The starting design is a nanobody that sits across several strands of an N-acetyltransferase and reaches the loops beside them. All structures and outcomes here come from computational prediction, and none from experiment.

Target sequence: MCKWGIVYRDTNKFTGTISLMDLTAFSAELGYVINRNFWGQGLVPEAARALLALAFDELNLAQVHAVHATKNPNSGRVLEKIGMRPVGIFPNYITHNFSPTDVKIWVITREQYLANKHQK

Starting nanobody: EVQLVESGGRLVRTGGSLRLSCAASGDIFGIFVMGWFRQAPGKEREVVAEISLLIDSPWHADFVKGRFTISRDNAKNTVYLQMNSLKPEDTAVYYCAAQLLGRRGDDRYHWGQGTQVTVSS

Predicted structure:
Amino acid sequence: MCKWGIVYRDTNKFTGTISLMDLTAFSAELGYVINRNFWGQGLVPEAARALLALAFDELNLAQVHAVHATKNPNSGRVLEKIGMRPVGIFPNYITHNFSPTDVKIWVITREQYLANKHQK
Amino acid sequence: EVQLVESGGRLVRTGGSLRLSCAASGDIFGIFVMGWFRQAPGKEREVVAEISLLIDSPWHADFVKGRFTISRDNAKNTVYLQMNSLKPEDTAVYYCAAQLLGRRGDDRYHWGQGTQVTVSS
């Protein structure tokens, strides 16, 4: 797991974390946690784009995926903003929470990342 | 529970070709990546190739690029490894692996029992 802190530049306050989890030579999972006081200020999309650049430009991964509970749609908005695309909804059997939770899965490939980078 | 069954490992001569198959069955819902790893005696298990089942996108380790090709049969939860231009250093047990959504760490992977590939001079 590779984890980074998100610092709000104007105040130098720590606001949350972002990570590439389950990193292999092929892929990683993008995840983040942000302090509620900093929600809605664009901090997560900015940090997430930096991690995508790390994943694809430095680590040469083939893809990055992200998952979120379908009942938490705000996570999907962040993933869409950074160029990820939804690929499906999966019934989830997270064995330790006693409630099955449906998750939505998002993916961006290296090819999609590079295409987005060149279309600016 | 997921079951992965590899087949196709055998003895081949240097320069030869071989195709490995891995069929997934059981509780296959949630598999999003399948792939091939190998382990030679006295060495750590290493990734050879993987393919995303979400977007049908293959990846190959640098040491096999141009020689090995991963693919899948969509009807069937089966992945293949086409191995060309085989060398003695490709001798190993080849393991099929599946990554499951919602699992972390060591529980993330499910492994087959392995199939032996031996490349002779």
């Amino acid at each position: 797991m590779c984890k980074w802190g998100i610092v709000y530049r104007d105040t130098n306050k720590f606001t949350g974390t972002i990570s590439l989890m389950d990193l292999t030579a092929f892929s990683a999972e993008l995840g983040y946690v942000i302090n509620r006081n900093f929600w809605g200020q664009g901090l997560v999309p900015e940090a997430a784009r930096a991690l995508l650049a790390l994943a694809f430009d430095e680590l040469n991964l083939a893809q990055v995926h992200a998952v979120h509970a379908t009942k938490n749609p705000n996570s999907g908005r962040v993933l869409e903003k950074i160029g990820m695309r939804p690929v499906g909804i999966f019934p989830n059997y997270i064995t330790h929470n006693f409630s099955p939770t449906d998750v939505k899965i998002w993916v961006i490939t290296r090819e999609q990342y590079l295409a987005n980078k060149h279309q600016k | 529970e997921v079951q992965l069954v590899e087949s196709g490992g055998r003895l081949v001569r240097t320069g030869g070709s071989l195709r490995l198959s891995c069929a997934a069955s059981g509780d296959i819902f949630g598999i999003f990546v399948m792939g091939w790893f190998r382990q030679a005696p006295g060495k750590e298990r290493e990734v050879v190739a993987e393919i995303s089942l979400l977007i049908d996108s293959p990846w190959h380790a640098d040491f096999v690029k141009g020689r090995f090709t991963i693919s899948r049969d969509n009807a069937k939860n089966t992945v293949y490894l086409q191995m060309n231009s085989l060398k003695p250093e490709d001798t190993a047990v080849y393991y099929c692996a599946a990554q499951l959504l919602g699992r972390r760490g060591d529980d993330r992977y499910h492994w087959g029992q392995g199939t032996q590939v031996t490349v002779s001079s």

We number each chain sequentially, without an antibody scheme. The binder's V33, E50 and W59 gather around target F26, while its L54, I55 and L101 cover a hydrophobic patch of target V67, V87, F90, I105 and V107. From CDR3, R104 forms salt bridges with target D22 and E29, and R108 with D22. Each trial alters the best binder so far, which we call the parent.

## Trial 1: F29S+P58S

In CDR1, F29 rests on target F90 and P91; in CDR2, P58 has no stable contact. The variant is predicted to bind better and becomes the parent. Both serines only graze the target, but binder S57 replaces S52 in hydrogen bonding to target Q63. Removing proline may let CDR2 settle differently, though neither change is tested alone.

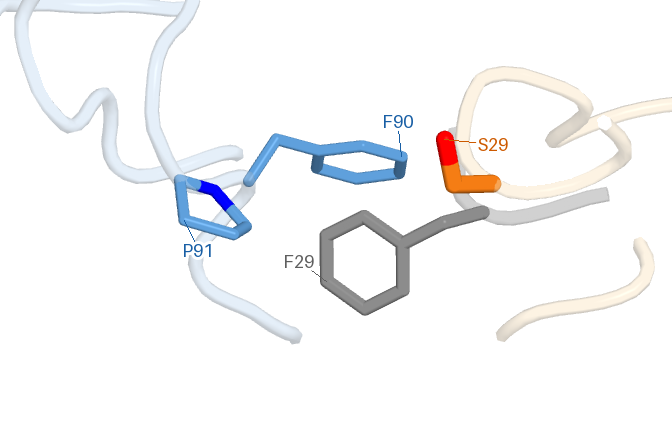
F29S beside target F90 and P91, with the old side chain gray, the new one orange and target residues blue. Throughout, dashed lines are the polar contacts of just the one model drawn; some don't hold up in repeat predictions, and the text doesn't count them.

## Trial 2: F32P+S58G

Binder F32 lies against target H65 and I105, and S58 brushes target F26 and A62. Together, the changes are predicted to weaken binding. P32 holds no steady contact, and the hydrogen bond to target Q63 returns to binder S52. Lost aromatic packing or altered loop shape could be responsible.

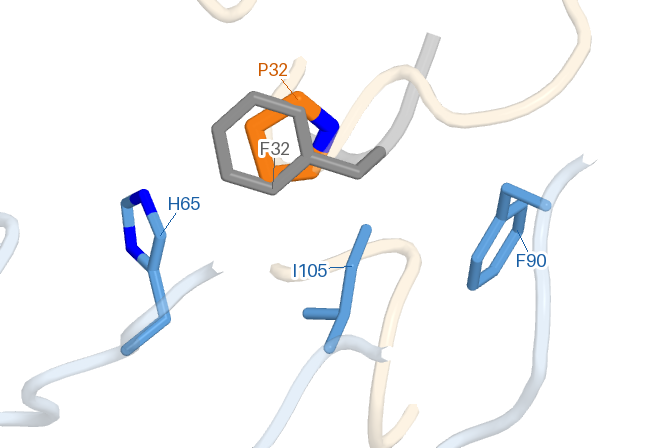
F32P with target H65, F90 and I105.

## Trial 3: S52R

The parent's S52 makes only light contact with target F26 and Q63. With arginine, the nanobody is predicted to bind far worse, and it cannot be placed reliably on the target. A long, charged side chain probably has no room here.

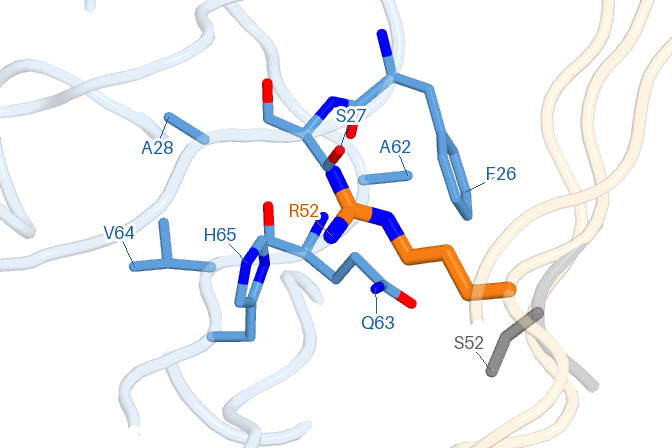
S52R laid onto the parent's pose, among target residues including F26, Q63 and H65.

## Trial 4: I55F

Binder I55 sits on target V87 and V107. Phenylalanine is predicted to weaken binding greatly. No dependable binding arrangement emerges, so we can only infer that the ring, although hydrophobic, is too bulky.

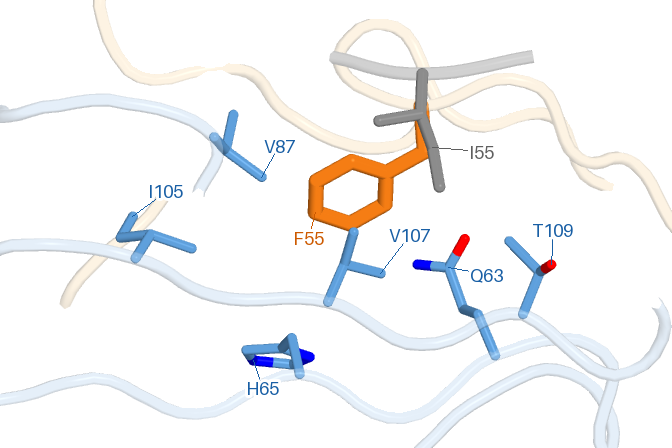
I55F near target V87, V107 and T109.

## Trial 5: I51D+S52V

Binder I51 and S52 both skim target F26, and S52 also target Q63. This pair is predicted to bind much more weakly, with its placement uncertain. Aspartate may put charge into the nanobody's core, or branched valine may crowd the interface; we cannot separate the two.

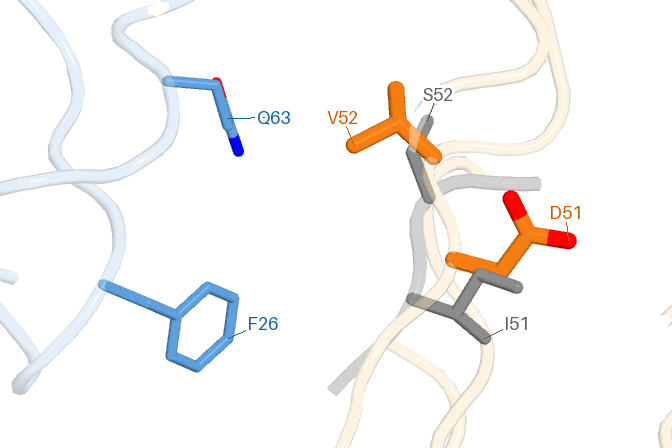
I51D+S52V beside target F26 and Q63.

## Trial 6: V33I

In CDR1, V33 presses against target F26. Isoleucine is predicted to strengthen binding, and we carry it forward. I33 touches the same residue, so the contacts alone do not explain the gain; perhaps its extra carbon fills space beside the ring.

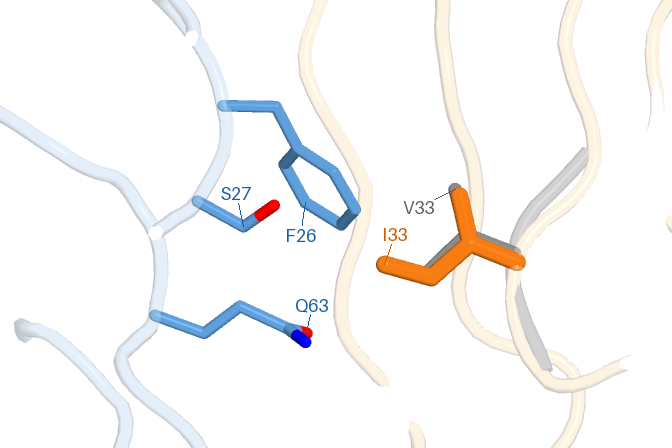
V33I with target F26, S27 and Q63.

## Trial 7: G30V+R108E

Binder G30 grazes target F90 and Y93, while R108 pairs with target D22. The variant is predicted to bind far worse. V30 reaches target Y93, but E108 puts negative charge beside D22, which also loses its hydrogen bond to the backbone of binder G105. Repulsion is a likely cause, though V30 may contribute.

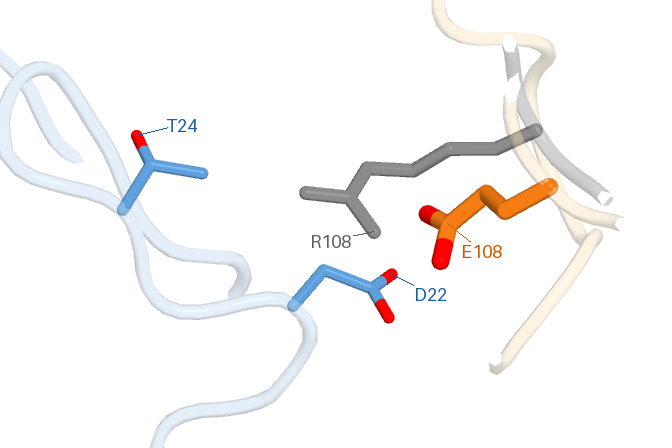
R108E near target D22 and T24.

## Trial 8: I33L+G105N

The parent's I33 contacts target F26, and its G105 bonds through the backbone to target D22. These changes are predicted to weaken binding sharply. L33 still meets F26, but N105 has no lasting contact, and binder S57 loses its bond to target Q63. Leucine's branching may fit poorly, or CDR3 may need glycine's flexibility.

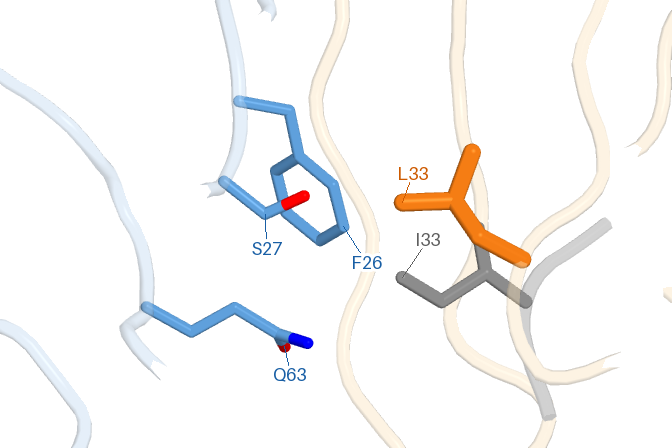
I33L with target F26, S27 and Q63.

## Trial 9: I55V

We return to binder I55, on target V87 and V107. With valine, the design is predicted to bind more tightly and becomes the parent. V55 keeps both contacts and adds target T109. Taken with I55F, this suggests that a compact hydrophobic side chain seats best against these strands.

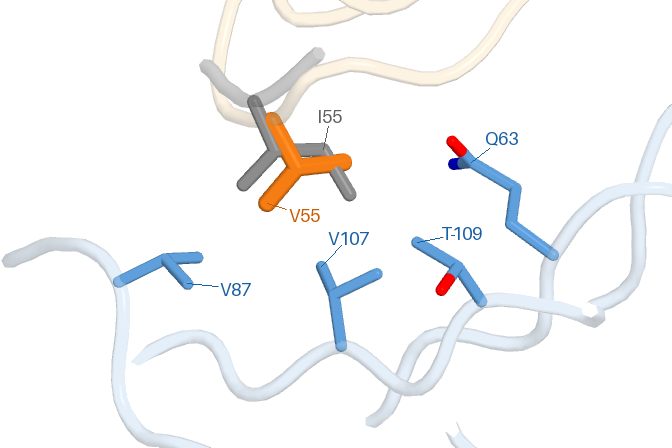
I55V beside target V87, V107 and T109.

## Trial 10: G102F+R108Q

Binder G102 brushes target Y93 and I94, and R108 makes its salt bridge with target D22. Predicted binding is about the same, so the parent stays. F102 meets target V67, Y93 and V103, and Q108 hydrogen bonds to D22's backbone, while binder L101, R104 and G105 lose contacts. Gains and losses may cancel.

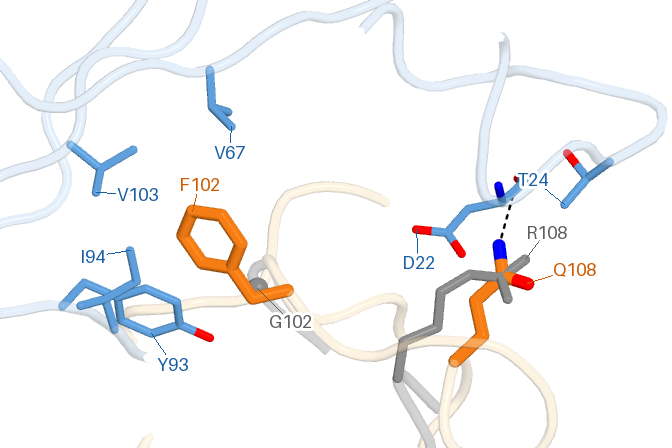
G102F+R108Q with target D22, V67, Y93 and V103.

## Trial 11: S57T

Binder S57 leans on target F26 and hydrogen bonds to target Q63. The threonine variant is predicted to bind about as well, and is not kept. T57 preserves both interactions and adds target T109; its retained hydroxyl probably explains the tolerance.

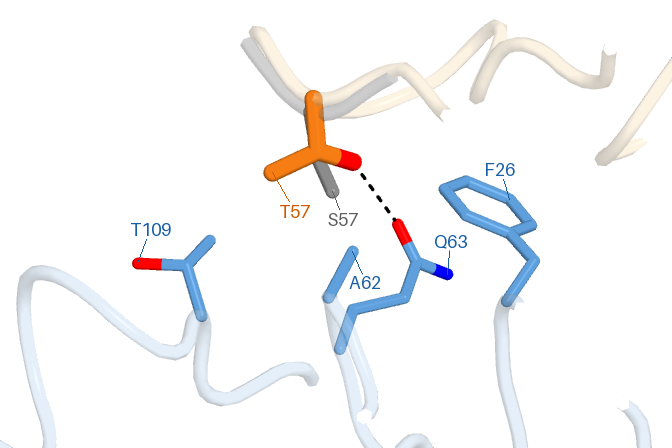
S57T near target F26, Q63 and T109.

## Trial 12: R103Y

In CDR3, R103 scarcely reaches target D22. Tyrosine leaves predicted binding essentially unchanged, and we keep arginine. Y103 is just as peripheral, suggesting that this side chain contributes little to the interface.

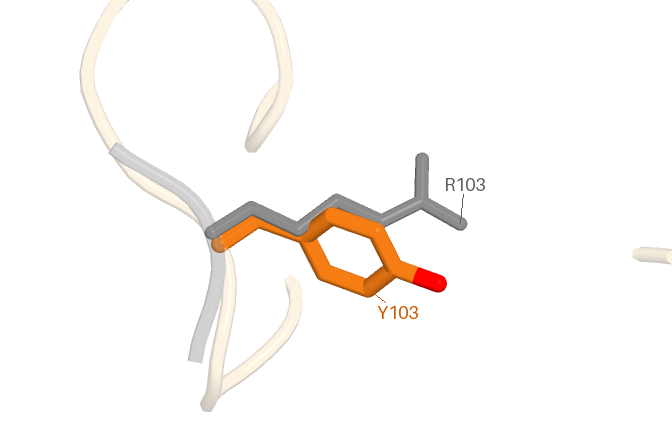
R103Y, with no target residue close enough to draw.

## Trial 13: S57L

The parent still has S57, against target F26 and bonded to target Q63. With leucine, it is predicted to bind worse. L57 touches target F26, A62, Q63 and T109, but its side chain cannot hydrogen bond. Binder S52 takes over that bond, while binder F32 and V55 lose some packing. Extra bulk seems a poor substitute for a small side chain with a hydroxyl.

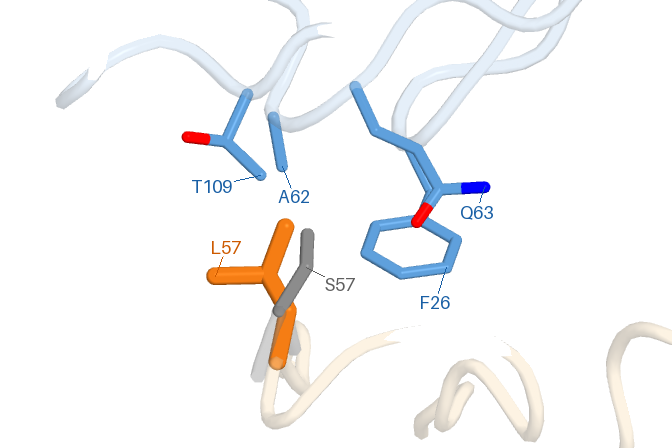
S57L among target F26, A62, Q63 and T109.

## Trial 14: S52G

Binder S52 lightly touches target F26 and Q63. Removing its side chain is predicted to make little difference, so serine stays. G52 skims the same residues, though binder V55 slips off target V87. Smallness seems to matter more here than the hydroxyl.

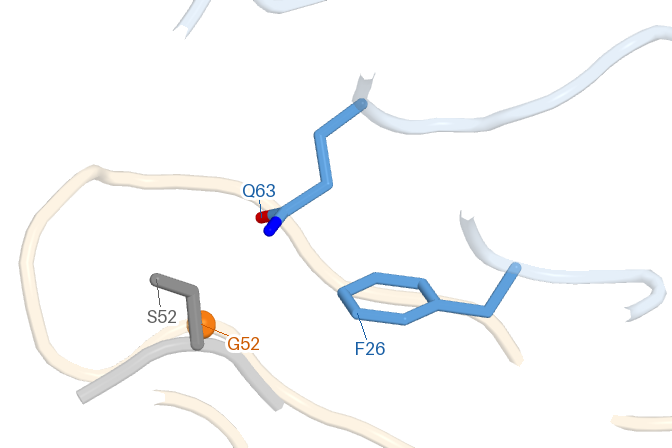
S52G beside target F26 and Q63.

## Trial 15: G102F

Binder G102, just within reach of target Y93 and I94, now changes alone. Predicted binding holds level, and the parent stands. F102 lies against target F90, Y93 and V103 without evident benefit. Comparison with trial 10 suggests that R108Q is also roughly neutral, at least alongside F102.

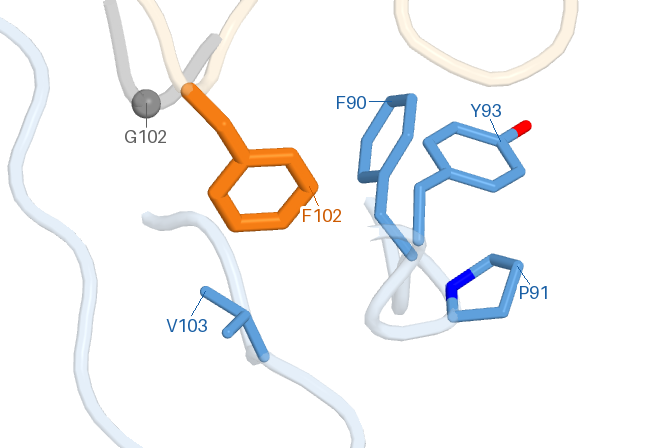
G102F with target F90, Y93 and V103.

## Trial 16: S29N

The parent's S29 only grazes target F90. With asparagine, the design is predicted to bind about equally well, and serine remains. N29 contacts target F90 and Y93 and hydrogen bonds to the backbone of target P91. However, binder L54 leaves F90 and binder L101 leaves target I105, possibly offsetting that.

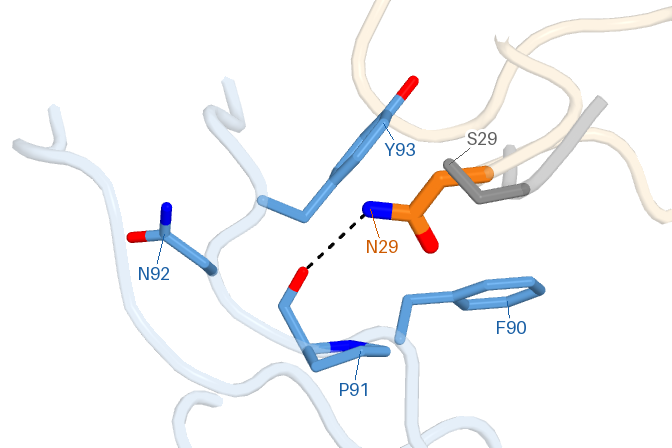
S29N near target F90, P91 and Y93.

## Trial 17: S29Y

Again we start from binder S29, at the edge of target F90. Tyrosine is predicted neither to strengthen nor to weaken binding appreciably, and is not adopted. Y29 makes the contacts that N29 does, and binder L54 again leaves F90. Since a ring is tolerated here, the gain in trial 1 may owe more to P58S, though that remains untested.

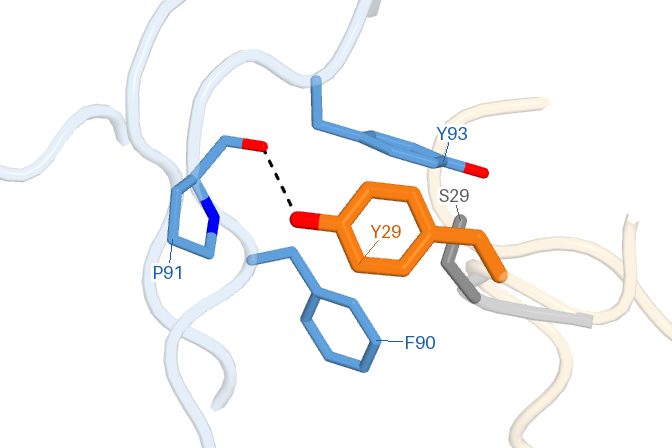
S29Y near target F90, P91 and Y93.

## What the predictions favor

The best design carries F29S+V33I+I55V+P58S and is predicted to bind far better than the start.

Its sequence: EVQLVESGGRLVRTGGSLRLSCAASGDISGIFIMGWFRQAPGKEREVVAEISLLVDSSWHADFVKGRFTISRDNAKNTVYLQMNSLKPEDTAVYYCAAQLLGRRGDDRYHWGQGTQVTVSS

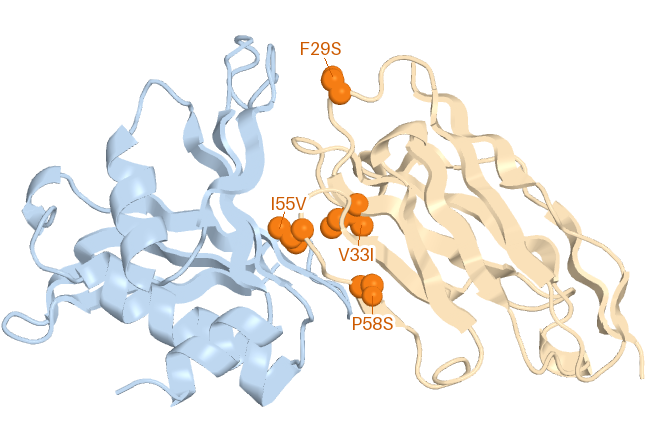
The final complex, with the target pale blue, the binder pale orange and side chains that differ from the start as orange spheres.

The predictions favor a closely fitted hydrophobic surface over the target's strands. Binder I33, E50 and W59 surround target F26, with isoleucine preferred to valine at 33. Binder F32 covers target H65 and I105, while binder L54, V55 and L101 occupy the patch around target V87 and F90. Size matters at 55, where valine beats isoleucine and phenylalanine fares far worse.

Near target Q63, the favored binder has serine or glycine at 52 and a small hydroxyl-bearing residue, serine or threonine, at 57. Its R104 meets the acidic target D22 and E29, with its G105 and R108 also engaging D22, although glutamine appears acceptable at 108. Extra contacts from binder positions 29 and 102 bring no clear predicted gain.

The clearest things to avoid are arginine at 52, phenylalanine at 55 and leucine at 57. Proline at 32, aspartate at 51, asparagine at 105 and negative charge at 108 are also suspect, though each is seen only alongside another change.